# Redesigning a minibinder against a ribosomal subunit interface protein

The target is the ribosomal subunit interface protein from Parcubacteria group.

Target sequence: MVVDIKGTNLELTPALKKYATEKIASLVKFYPGLIQARIELERTTKHHHKGEVWRAESNISGPQHLFRAEAMANDIYAAIDAMKDELKRELQALKEKRARFVRRARRAKVGR

Starting binder: DEEDDPDEEDWLELRQFDIDWLRGFRRNIEENKNNPEAYRQLLKFYREYKKEFEELMEIFRAFLRRRRRRRSSSQ

In silico complex, binder last:
């Protein structure tokens, strides 16, 4: 899976790029049909009175499917983690929907 | 579990989804040719998914054959 990262109002350090890339790429291990991920990492405010709102967004494509997730946190690494977890939930729901279909199909074959 | 059996539209939707998903699998395998551990793991998942898809398509073909026979015999 190809991973592209864009930073908005923040510095994309090598460590941050590596963390985001590895977190999203880990989804291919469980969902190998995924092709490309486009990630945006953003600091949504420049003033730090009670903490910053950091945003992580991704759009992951399969051949004809788009999976989008977005999360905000007081820490960019936490935002990335939450974003990845949302994507995983979406992919798990899709996998479970297919698994239900497979059970229905096999039941229909065996008997009624 | 008392869900209805899949109809033809359900089958066509699944077939198209799996065809597209398998295309993504093949692309990721190619991209990881030079990473032996990732390549082996991807091949394993691909083969398992493809085997299930082929089983489902055999069930689908049997479904279609039964519908065709009913239509022919109802004349």
């Amino acid at each position: 899976m190809v991973v592209d990262i864009k930073g908005t109002n923040l510095e994309l350090t090598p460590a941050l790029k590596k963390y985001a890339t590895e977190k999203i790429a880990s989804l291919v291990k469980f969902y190998p049909g995924l092709i490309q991920a486009r990630i945006e990492l953003e600091r949504t405010t420049k003033h730090h009175h009670k903490g910053e709102v950091w945003r992580a967004e991704s759009n992951i494509s399969g051949p004809q499917h788009l999976f989008r997730a977005e999360a905000m946190a007081n820490d960019i690494y936490a935002a990335i983690d939450a974003m990845k977890d949302e994507l995983k939930r979406e992919l798990q729901a899709l996998k479970e929907k297919r698994a239900r279909f497979v059970r229905r199909a096999r039941r229909a074959k065996v008997g009624r | 579990d008392e869900e209805d059996d899949p109809d033809e539209e359900d089958w066509l939707e699944l077939r198209q989804f799996d065809i597209d998903w398998l295309r993504g699998f093949r692309r990721n395998i190619e991209e990881n040719k030079n990473n032996p551990e990732a390549y082996r793991q991807l091949l394993k998942f691909y083969r398992e998914y493809k085997k299930e898809f082929e089983e489902l398509m055999e069930i689908f073909r049997a479904f279609l054959r039964r519908r065709r026979r009913r239509r022919s015999s109802s004349q």

Every structure and every effect described here is computed, and no experiment has yet tested any of them.

## 1. E13D/D20N/L42M/E55T

The starting design is the first baseline. In its first helix, Glu13 only grazes the target's Lys97, while Asp20 packs against the target's Pro63 and Gln64. In its second helix, Leu42 rests on the target's Pro32 and Glu55 forms a salt bridge with the target's Arg106.

With E13D/D20N/L42M/E55T, binding is predicted to come out weaker than for the baseline. Asn20 keeps its packing and adds a hydrogen bond to the target's Gln64, but Asp13 and Met42 have no steady contact, and Thr55 makes only slight contact with Arg106. The binder's Asn28 also loses its hydrogen bond to the backbone of the target's Met1. A likely factor is the lost charge at position 55, since threonine cannot form a salt bridge with arginine. The baseline stays as it was.

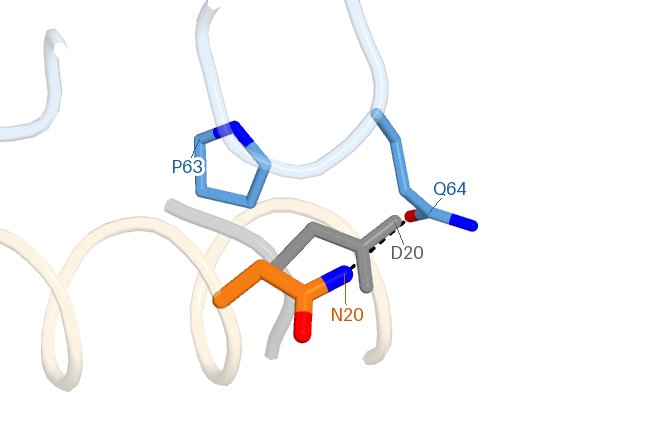
Close-up of D20N, with the old side chain in gray, the new one in orange and the target's Pro63 and Gln64 in blue. Only one of the repeated predictions is pictured each time, with dashes for its possible hydrogen bonds; the text follows the consensus of the predictions, so the two can differ.

## 2. L14F/E31R

Both mutations sit in the first helix. In the baseline, Leu14 packs on the target's Phe101, and the side chain of Glu31 hydrogen-bonds to the backbone of the target's Met1.

In comparison to the baseline, the mutant carrying L14F/E31R shows no real change in predicted affinity for the target. Phe14 reaches further, touching the target's Arg98, Phe101 and Val102. Arg31 trades the bond at Met1 for one to the backbone of the target's Ile35, and the binder's Glu52 no longer packs on Val102. Perhaps the larger ring's added contact is offset by these other shifts, but the pair cannot be separated here. Neither mutation is carried forward.

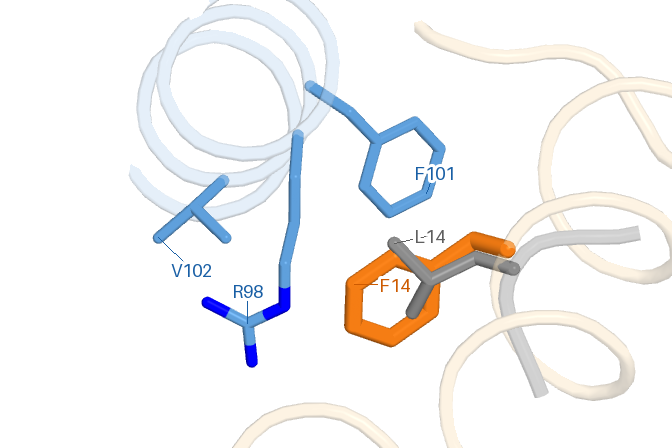
Close-up of L14F beside the target's Arg98, Phe101 and Val102.

## 3. L14V/F53L

Position 14 in the first helix is changed again, this time from the starting leucine to valine. Leu14 packs on the target's Phe101. Phe53, in the second helix, has only slight contact with the target's Arg98.

The L14V/F53L change is predicted to hurt. Val14 still packs on Phe101, and Leu53 still grazes Arg98. Around them, the binder's Phe17 shifts from the target's His65 to Arg98, Trp21 leaves the target's Leu34, and Asn28 loses its bond to the Met1 backbone. Glu55 and Ile59 gain packing on the target's Arg106 and Ala105. Valine is smaller than leucine, so it may fill the space by Phe101 less well. The baseline is unchanged.

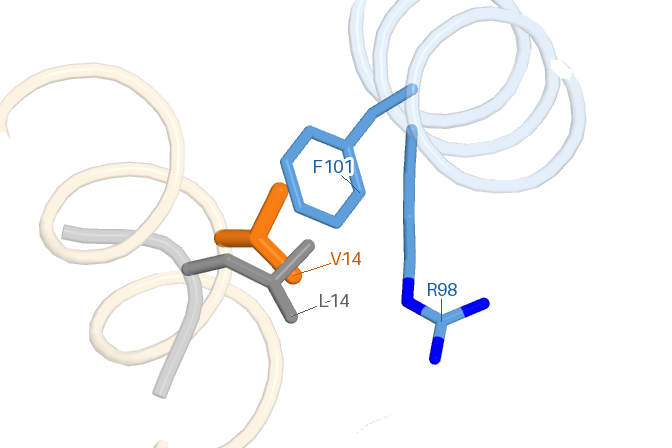
Close-up of L14V, with the target's Arg98 and Phe101.

## 4. E3A/E31Q

Glu3 lies in the loop before the first helix and packs on the target's Arg104. Glu31, near the far end of that helix, uses its side chain to hydrogen-bond to the backbone of the target's Met1.

In the E3A/E31Q mutant, the modelled bond with the target is about as strong as in the baseline. Ala3 has no steady contact, whereas Gln31 keeps the hydrogen bond to Met1. Glutamine is polar like glutamate but uncharged, so the bond at this spot probably does not need a full negative charge. The lost contact at position 3 seems to cost little in this pairing. The baseline still has both glutamates.

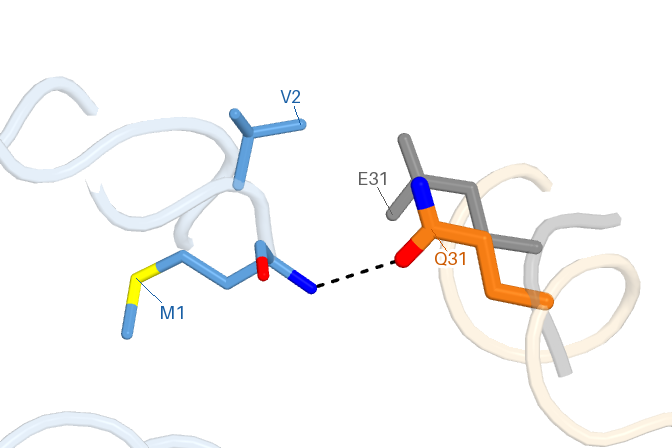
Close-up of E31Q near the target's Met1 and Val2.

## 5. D10E/L14F/F25L/A62D

Three of these mutations are in the first helix. There, Asp10 packs on the target's Phe101 and forms a salt bridge with Arg104, Leu14 packs on Phe101, and Phe25 packs on Pro32. Ala62, in the second helix, has no steady contact with the target.

With D10E/L14F/F25L/A62D, the binder is predicted to hold the target more firmly. Glu10 keeps both of the old contacts, and Leu25 still packs on Pro32. Phe14 now covers the target's Lys97 and Arg98 as well as Phe101, while Asp62 still touches nothing. The hydrogen bond from Asn28 to Met1 is lost. The broader aromatic surface at position 14 may contribute, but L14F brought no gain when paired with E31R, so the credit belongs to the group. All four mutations enter the new baseline.

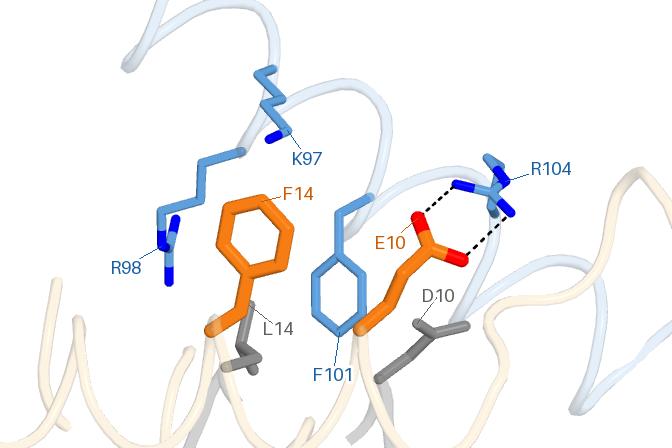
Close-up of L14F and D10E with the target's Lys97, Arg98, Phe101 and Arg104.

## 6. F17Y/L25K

Both residues are in the first helix of the new baseline. Phe17 packs on the target's His65, Leu94 and Arg98, and Leu25 packs on Pro32.

With F17Y/L25K, binding is predicted to come out far stronger than for the baseline. Tyr17 keeps all the old packing, adds the target's Tyr31, and gains a hydrogen bond from its own backbone to Tyr31. Lys25 only grazes Pro32. Nearby, the binder's Trp21 moves onto Pro32 and off Gly33 and Leu34, Gln16 packs on the target's Gln64 as Asp20 leaves it, and the side chain of Arg27 bonds to the backbone of Pro32. Tyrosine retains the aromatic ring while adding polarity, which may suit a site mixing greasy and polar residues. The two mutations are not separated, and both are carried forward.

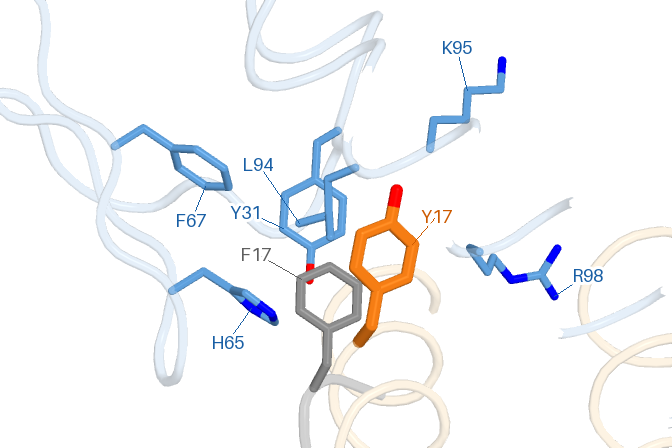
Close-up of F17Y among the target's Tyr31, His65, Phe67, Leu94, Lys95 and Arg98.

## 7. D4Y/E55D/I59L/R70W

In the loop before the first helix, Asp4 makes a hydrogen bond from its backbone to the target's Arg104. In the second helix, Glu55 forms a salt bridge with Arg106, Ile59 packs on Ala105, Arg106 and Lys109, and Arg70 touches nothing steadily.

In comparison to the baseline, the mutant carrying D4Y/E55D/I59L/R70W shows a loss of predicted affinity for the target. Tyr4 has only slight contact with Arg104 and Ala108, Asp55 has none, and Leu59 gives up Ala105. Trp70 remains idle, and the binder's Tyr49 no longer packs on Arg98. Aspartate keeps the negative charge but is shorter than glutamate, so it may fall short of Arg106. The baseline stays.

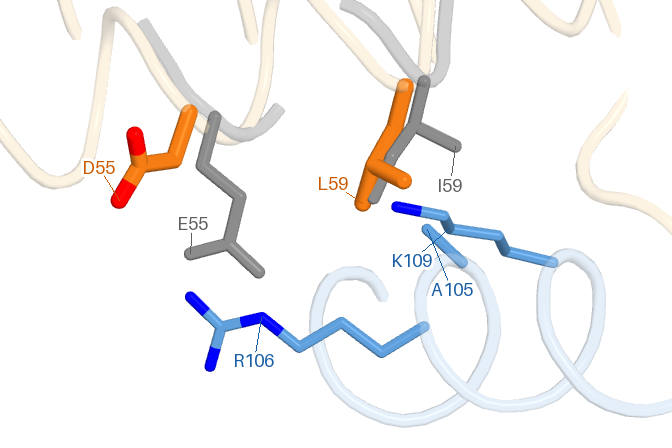
Close-up of I59L and E55D by the target's Ala105, Arg106 and Lys109.

## 8. W21I/I59L

Trp21 sits midway along the first helix, against the target's Tyr31 and Pro32. Ile59, in the second helix, packs on the target's Ala105, Arg106 and Lys109.

The W21I/I59L change is predicted to hurt. Ile21 keeps Tyr31 but loses Pro32, and Leu59 loses Ala105. The disturbance spreads: Tyr17 loses both its backbone hydrogen bond to Tyr31 and its packing on His65, and Tyr49 no longer packs on Arg98. Isoleucine is much smaller than tryptophan and has no ring, so it probably covers less of the target's loop. The baseline keeps Trp21 and Ile59.

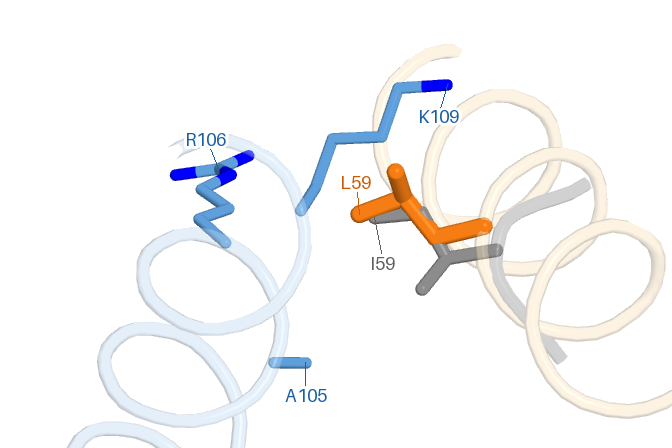
Close-up of I59L at the target's Ala105, Arg106 and Lys109.

## 9. I59L/R66M

Both positions are in the second helix. Ile59 packs on the target's Ala105, Arg106 and Lys109. Further along, Arg66 packs on the target's Arg112 even though the two carry like charges.

In the I59L/R66M mutant, the modelled bond with the target is weaker than in the baseline. Leu59 retains all three of its contacts, while Met66 has no steady one. Removing a positive charge near Arg112 might have been expected to ease repulsion, so charge alone does not explain this result. The lost packing at position 66 is the only visible change. The baseline is unchanged.

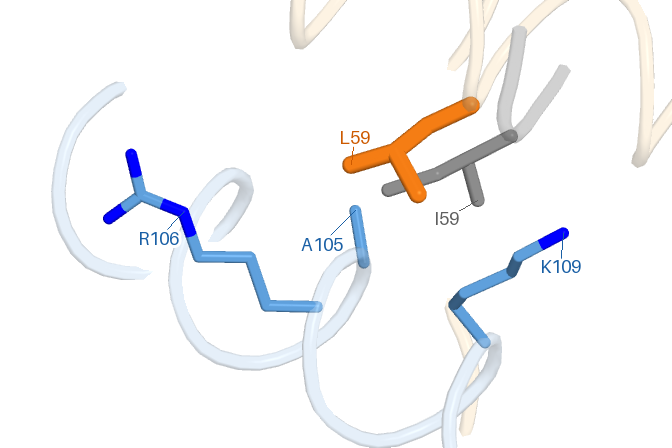
Close-up of I59L against the target's Ala105, Arg106 and Lys109.

## 10. D4L/K25R/E55R/R66E

The baseline residues have varied roles. Asp4 bonds through its backbone to the target's Arg104, Lys25 grazes Pro32, Glu55 forms a salt bridge with Arg106, and Arg66 packs on Arg112.

With D4L/K25R/E55R/R66E, the binder is predicted to hold the target much less firmly. The model does not settle on a reliable placement for this mutant, so its new contacts cannot be read. One plausible problem is E55R, which would set a positive charge against the target's Arg106 where a negative one had been. The other three mutations may matter too. None is kept.

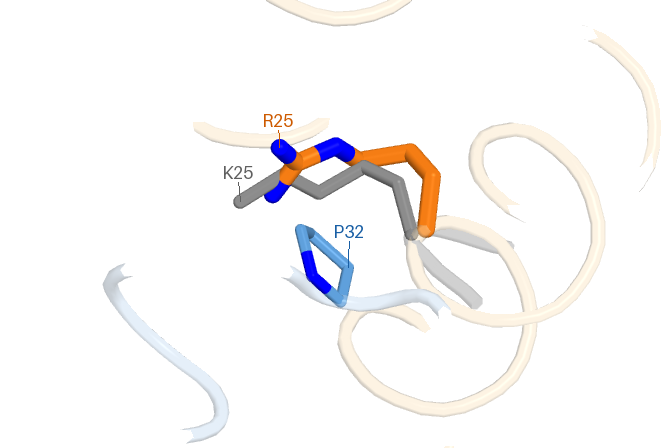
Close-up of K25R beside the target's Pro32, with the mutant laid onto the earlier design's pose.

## 11. D1I/E13D/R66K/R70K

Asp1, at the start of the chain, and Arg70, late in the second helix, have no steady contact. Glu13 in the first helix lightly touches the target's His65, Leu94 and Lys97, and Arg66 in the second packs on Arg112.

With D1I/E13D/R66K/R70K, binding is predicted to come out far weaker than for the baseline. None of the four new residues has a steady contact. Elsewhere in the binder, Phe14 leaves Lys97, Tyr17 loses its backbone bond to Tyr31, and Arg27 loses its bond to the Pro32 backbone. Aspartate's shorter side chain may explain the lost touch at position 13, but such mild swaps do not clearly account for so large a drop. The baseline remains.

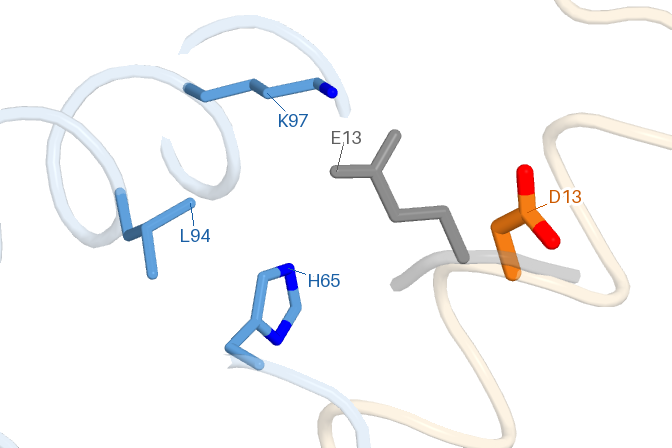
Close-up of E13D near the target's His65, Leu94 and Lys97.

## 12. E3S/D4F/P6Y/F14E

Three mutations fall in the opening loop. Glu3 grazes the target's Arg107, Asp4 bonds through its backbone to Arg104, and Pro6 packs on Phe101, Arg104 and Ala105. The fourth replaces Phe14, which packs on Leu94, Lys97, Arg98 and Phe101.

In comparison to the baseline, the mutant carrying E3S/D4F/P6Y/F14E shows a large loss of predicted affinity for the target. Its placement is too uncertain for any contact to be trusted. Glutamate could in principle attract Lys97 and Arg98, but a charged side chain is a poor match for Phe101 and Leu94, which may be part of the trouble. The baseline keeps all four original residues.

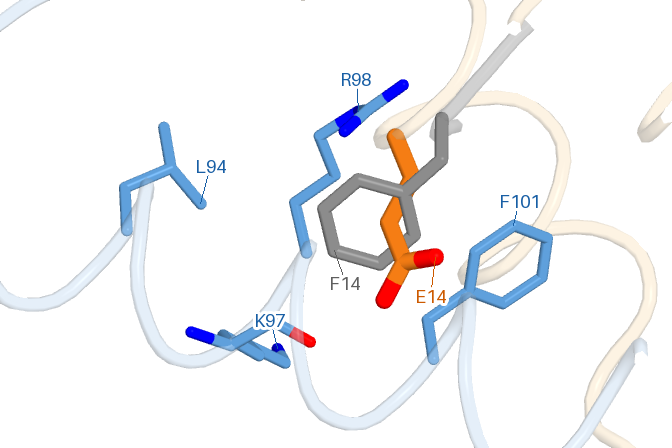
Close-up of F14E with the target's Leu94, Lys97, Arg98 and Phe101, the mutant laid onto the earlier design's pose.

## 13. P6V/K25L

Pro6, in the opening loop, packs on the target's Phe101, Arg104 and Ala105. Lys25, in the first helix, only grazes Pro32.

The P6V/K25L change is predicted to hurt badly. Val6 loses Ala105, while Leu25 packs on both Pro32 and Gly33. The binder's Asp20, Trp21 and Asn28 gain contacts with Gln64, Gly33 and the Pro32 backbone, respectively. Against that, Asp5 leaves Ala108, Gln16 leaves Gln64, and Tyr17 loses its backbone bond to Tyr31. Extra greasy contact at position 25 evidently does not rescue the pair, though the contacts do not show which mutation does the harm. Neither is kept.

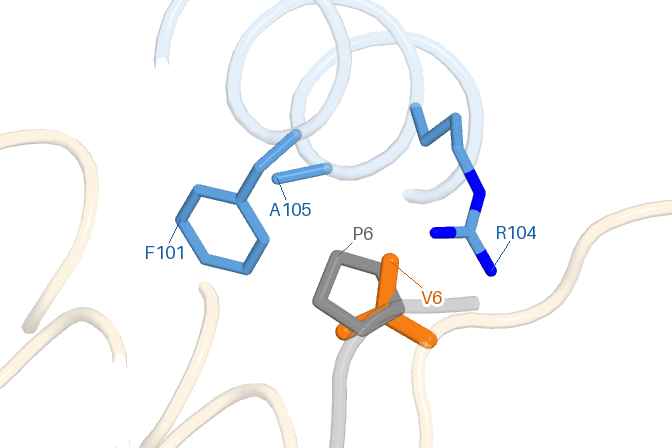
Close-up of P6V with the target's Phe101, Arg104 and Ala105.

## 14. E2K/E13Q/G24S/L56F

In the baseline, Glu2 in the loop grazes the target's Arg104 and Arg107. In the first helix, Glu13 lightly touches His65, Leu94 and Lys97, and Gly24 grazes Pro32. Leu56, in the second, packs on Val102.

In the E2K/E13Q/G24S/L56F mutant, the modelled bond with the target is far weaker than in the baseline. Yet Gln13 packs on His65 and bonds to the backbone of Gln64, Ser24 packs on Pro32, and Phe56 stays on Val102. Glu10, Gln16 and Asp20 also gain contacts, with Lys97, Pro63 and Tyr31. The losses are in the loop, where Lys2 touches nothing, Asp5 leaves Ala108, and Pro6 leaves Arg104 and Ala105. A positive lysine near Arg104 and Arg107 may push the loop away. The baseline stays.

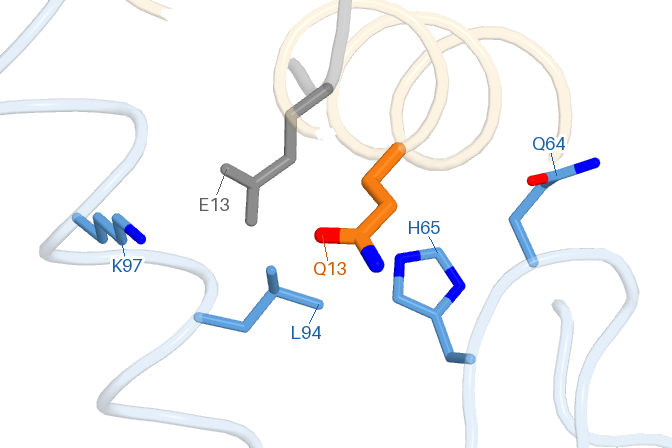
Close-up of E13Q by the target's Gln64, His65, Leu94 and Lys97.

## 15. E3L/W21I/R27I/R40A

Glu3 in the loop grazes the target's Arg107. In the first helix, Trp21 packs on Tyr31 and Pro32, and the side chain of Arg27 bonds to the backbone of Pro32. Arg40, in the second, has no steady contact.

With E3L/W21I/R27I/R40A, the binder is predicted to hold the target less firmly. Leu3 makes slight contact with Arg107 and Arg112, Ile21 keeps only Tyr31, and Ile27 and Ala40 touch nothing. Tyr17 again loses its backbone bond to Tyr31 and its packing on His65. Isoleucine at position 27 has no polar group with which to replace arginine's hydrogen bond, a likely part of the cost. The baseline is unchanged.

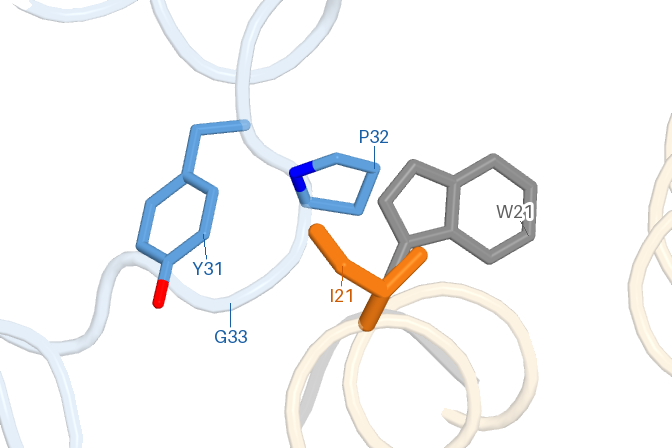
Close-up of W21I at the target's Tyr31, Pro32 and Gly33.

## 16. E3R/E10M/Y17F/L56Q

Glu3 grazes the target's Arg107. In the first helix, Glu10 packs on Phe101 and forms a salt bridge with Arg104, while Tyr17 packs on Tyr31, His65, Leu94 and Arg98 and bonds through its backbone to Tyr31. Leu56, in the second, packs on Val102.

With E3R/E10M/Y17F/L56Q, binding is predicted to come out far weaker than for the baseline. No reliable placement emerges, so the fate of each contact is unknown. E10M removes the negative charge that pairs with Arg104, which may well contribute, but the share owed to Y17F or the others cannot be told. All four are dropped.

## 17. E3D/D18Y/K25W/R27N

Glu3 grazes the target's Arg107. Along the first helix, Asp18 forms a salt bridge with Arg98, Lys25 grazes Pro32, and Arg27 bonds through its side chain to the Pro32 backbone.

In comparison to the baseline, the mutant carrying E3D/D18Y/K25W/R27N shows a large loss of predicted affinity for the target. Trp25 packs on Pro32 and Gly33, but Asp3 and Tyr18 only graze Arg104 and Arg98, and Asn27 touches nothing. Trp21 and Glu52 gain packing on Arg98 and Val102, while Glu10, Phe14 and Gln16 lose theirs on Phe101, Lys97 and Gln64. Tyrosine lacks the negative charge that lets Asp18 pair with Arg98, a probable weakness. The baseline stays.

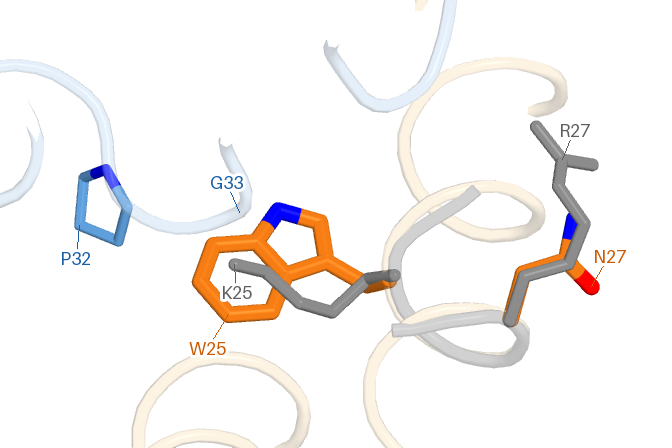
Close-up of K25W and R27N by the target's Pro32 and Gly33, the old binder laid onto the new pose.

## 18. E10D/Y17R

Both residues are in the first helix. Glu10 packs on the target's Phe101 and forms a salt bridge with Arg104. Tyr17 packs on Tyr31, His65, Leu94 and Arg98, with a backbone hydrogen bond to Tyr31.

The E10D/Y17R change is predicted to hurt badly. Asp10 keeps the salt bridge but not the packing on Phe101. Arg17 only grazes His65 and Arg98. Asp20 gains Gln64, while Phe14 leaves Lys97 and Arg27 loses its bond to Pro32. A positive side chain at position 17 probably sits poorly beside the target's Arg98. Neither mutation is carried forward.

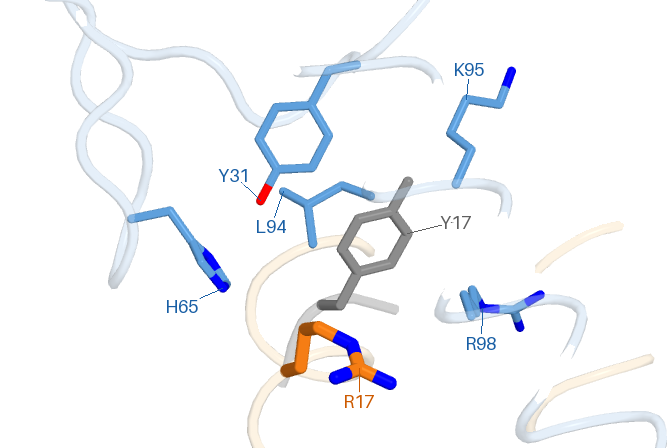
Close-up of Y17R with the target's Tyr31, His65, Leu94, Lys95 and Arg98.

## 19. E13F/F14A/K25R/R27V

All four mutations are in the first helix. Glu13 lightly touches the target's His65, Leu94 and Lys97, while Phe14 packs on Leu94, Lys97, Arg98 and Phe101. Lys25 grazes Pro32, and Arg27 bonds to its backbone.

In the E13F/F14A/K25R/R27V mutant, the modelled bond with the target is far weaker than in the baseline. Phe13 packs on Leu94, Lys97 and Arg98, but Ala14 holds only Phe101. Arg25 still grazes Pro32, and Val27 has no steady contact. Tyr17 loses its backbone bond and His65, and Tyr49 leaves Arg98. Alanine is probably too small to cover what Phe14 covered, and the new ring next door does not make up for it. The baseline stands.

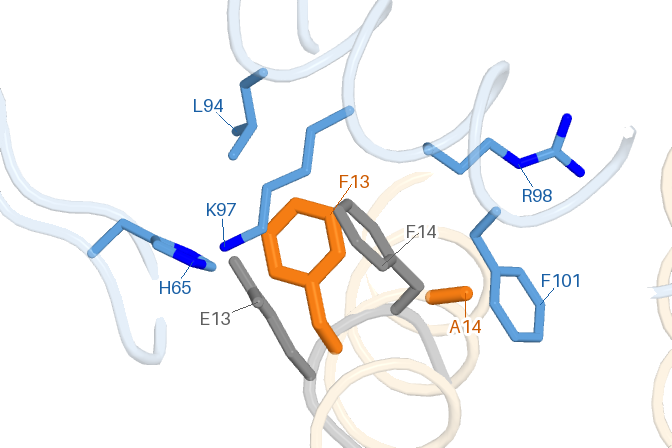
Close-up of E13F and F14A with the target's His65, Leu94, Lys97, Arg98 and Phe101.

## The overall best design

The best design is the mutant from trial 6. It differs from the start by D10E, L14F, F17Y, F25K and A62D, and is predicted to bind far more strongly.

Final binder: DEEDDPDEEEWLEFRQYDIDWLRGKRRNIEENKNNPEAYRQLLKFYREYKKEFEELMEIFRDFLRRRRRRRSSSQ

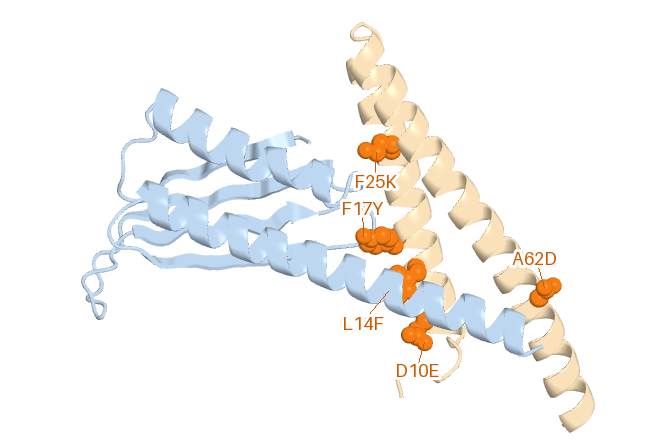
The whole final complex, with the target in pale blue, the binder in pale orange and the side chains that differ from the start as orange spheres.

## What this target wants from a binder

The predictions favor a first helix with an aromatic face. Position 14 suits phenylalanine, which spans the target's Leu94, Lys97, Arg98 and Phe101; valine, alanine and glutamate all appear in weaker mutants. Position 17 favors tyrosine, though its gain came together with lysine at 25. Position 21 favors tryptophan against Tyr31 and Pro32, as both mutants with isoleucine there lose ground.

The target's arginines call for negative partners. Glutamate or aspartate at 10 can pair with Arg104, aspartate at 18 with Arg98, and glutamate at 55 with Arg106. At 55, threonine, aspartate and arginine all come in losing groups. Position 27 favors arginine, whose side chain bonds to the Pro32 backbone.

Some advice is less certain. Keeping Pro6, Glu13, Ile59 and Arg66 is favored because every mutant changing them is predicted to be weaker, but always alongside other mutations. At 25, lysine belongs to the best design despite its slight contact, and greasier replacements add packing without a predicted gain. Positions 3 and 31 look more forgiving, since E3A/E31Q changes little.

Above all, the predictions advise against adding positive charge beside the target's arginines, shrinking the aromatic residues, or judging a mutation by its own new contacts while neighbors lose theirs.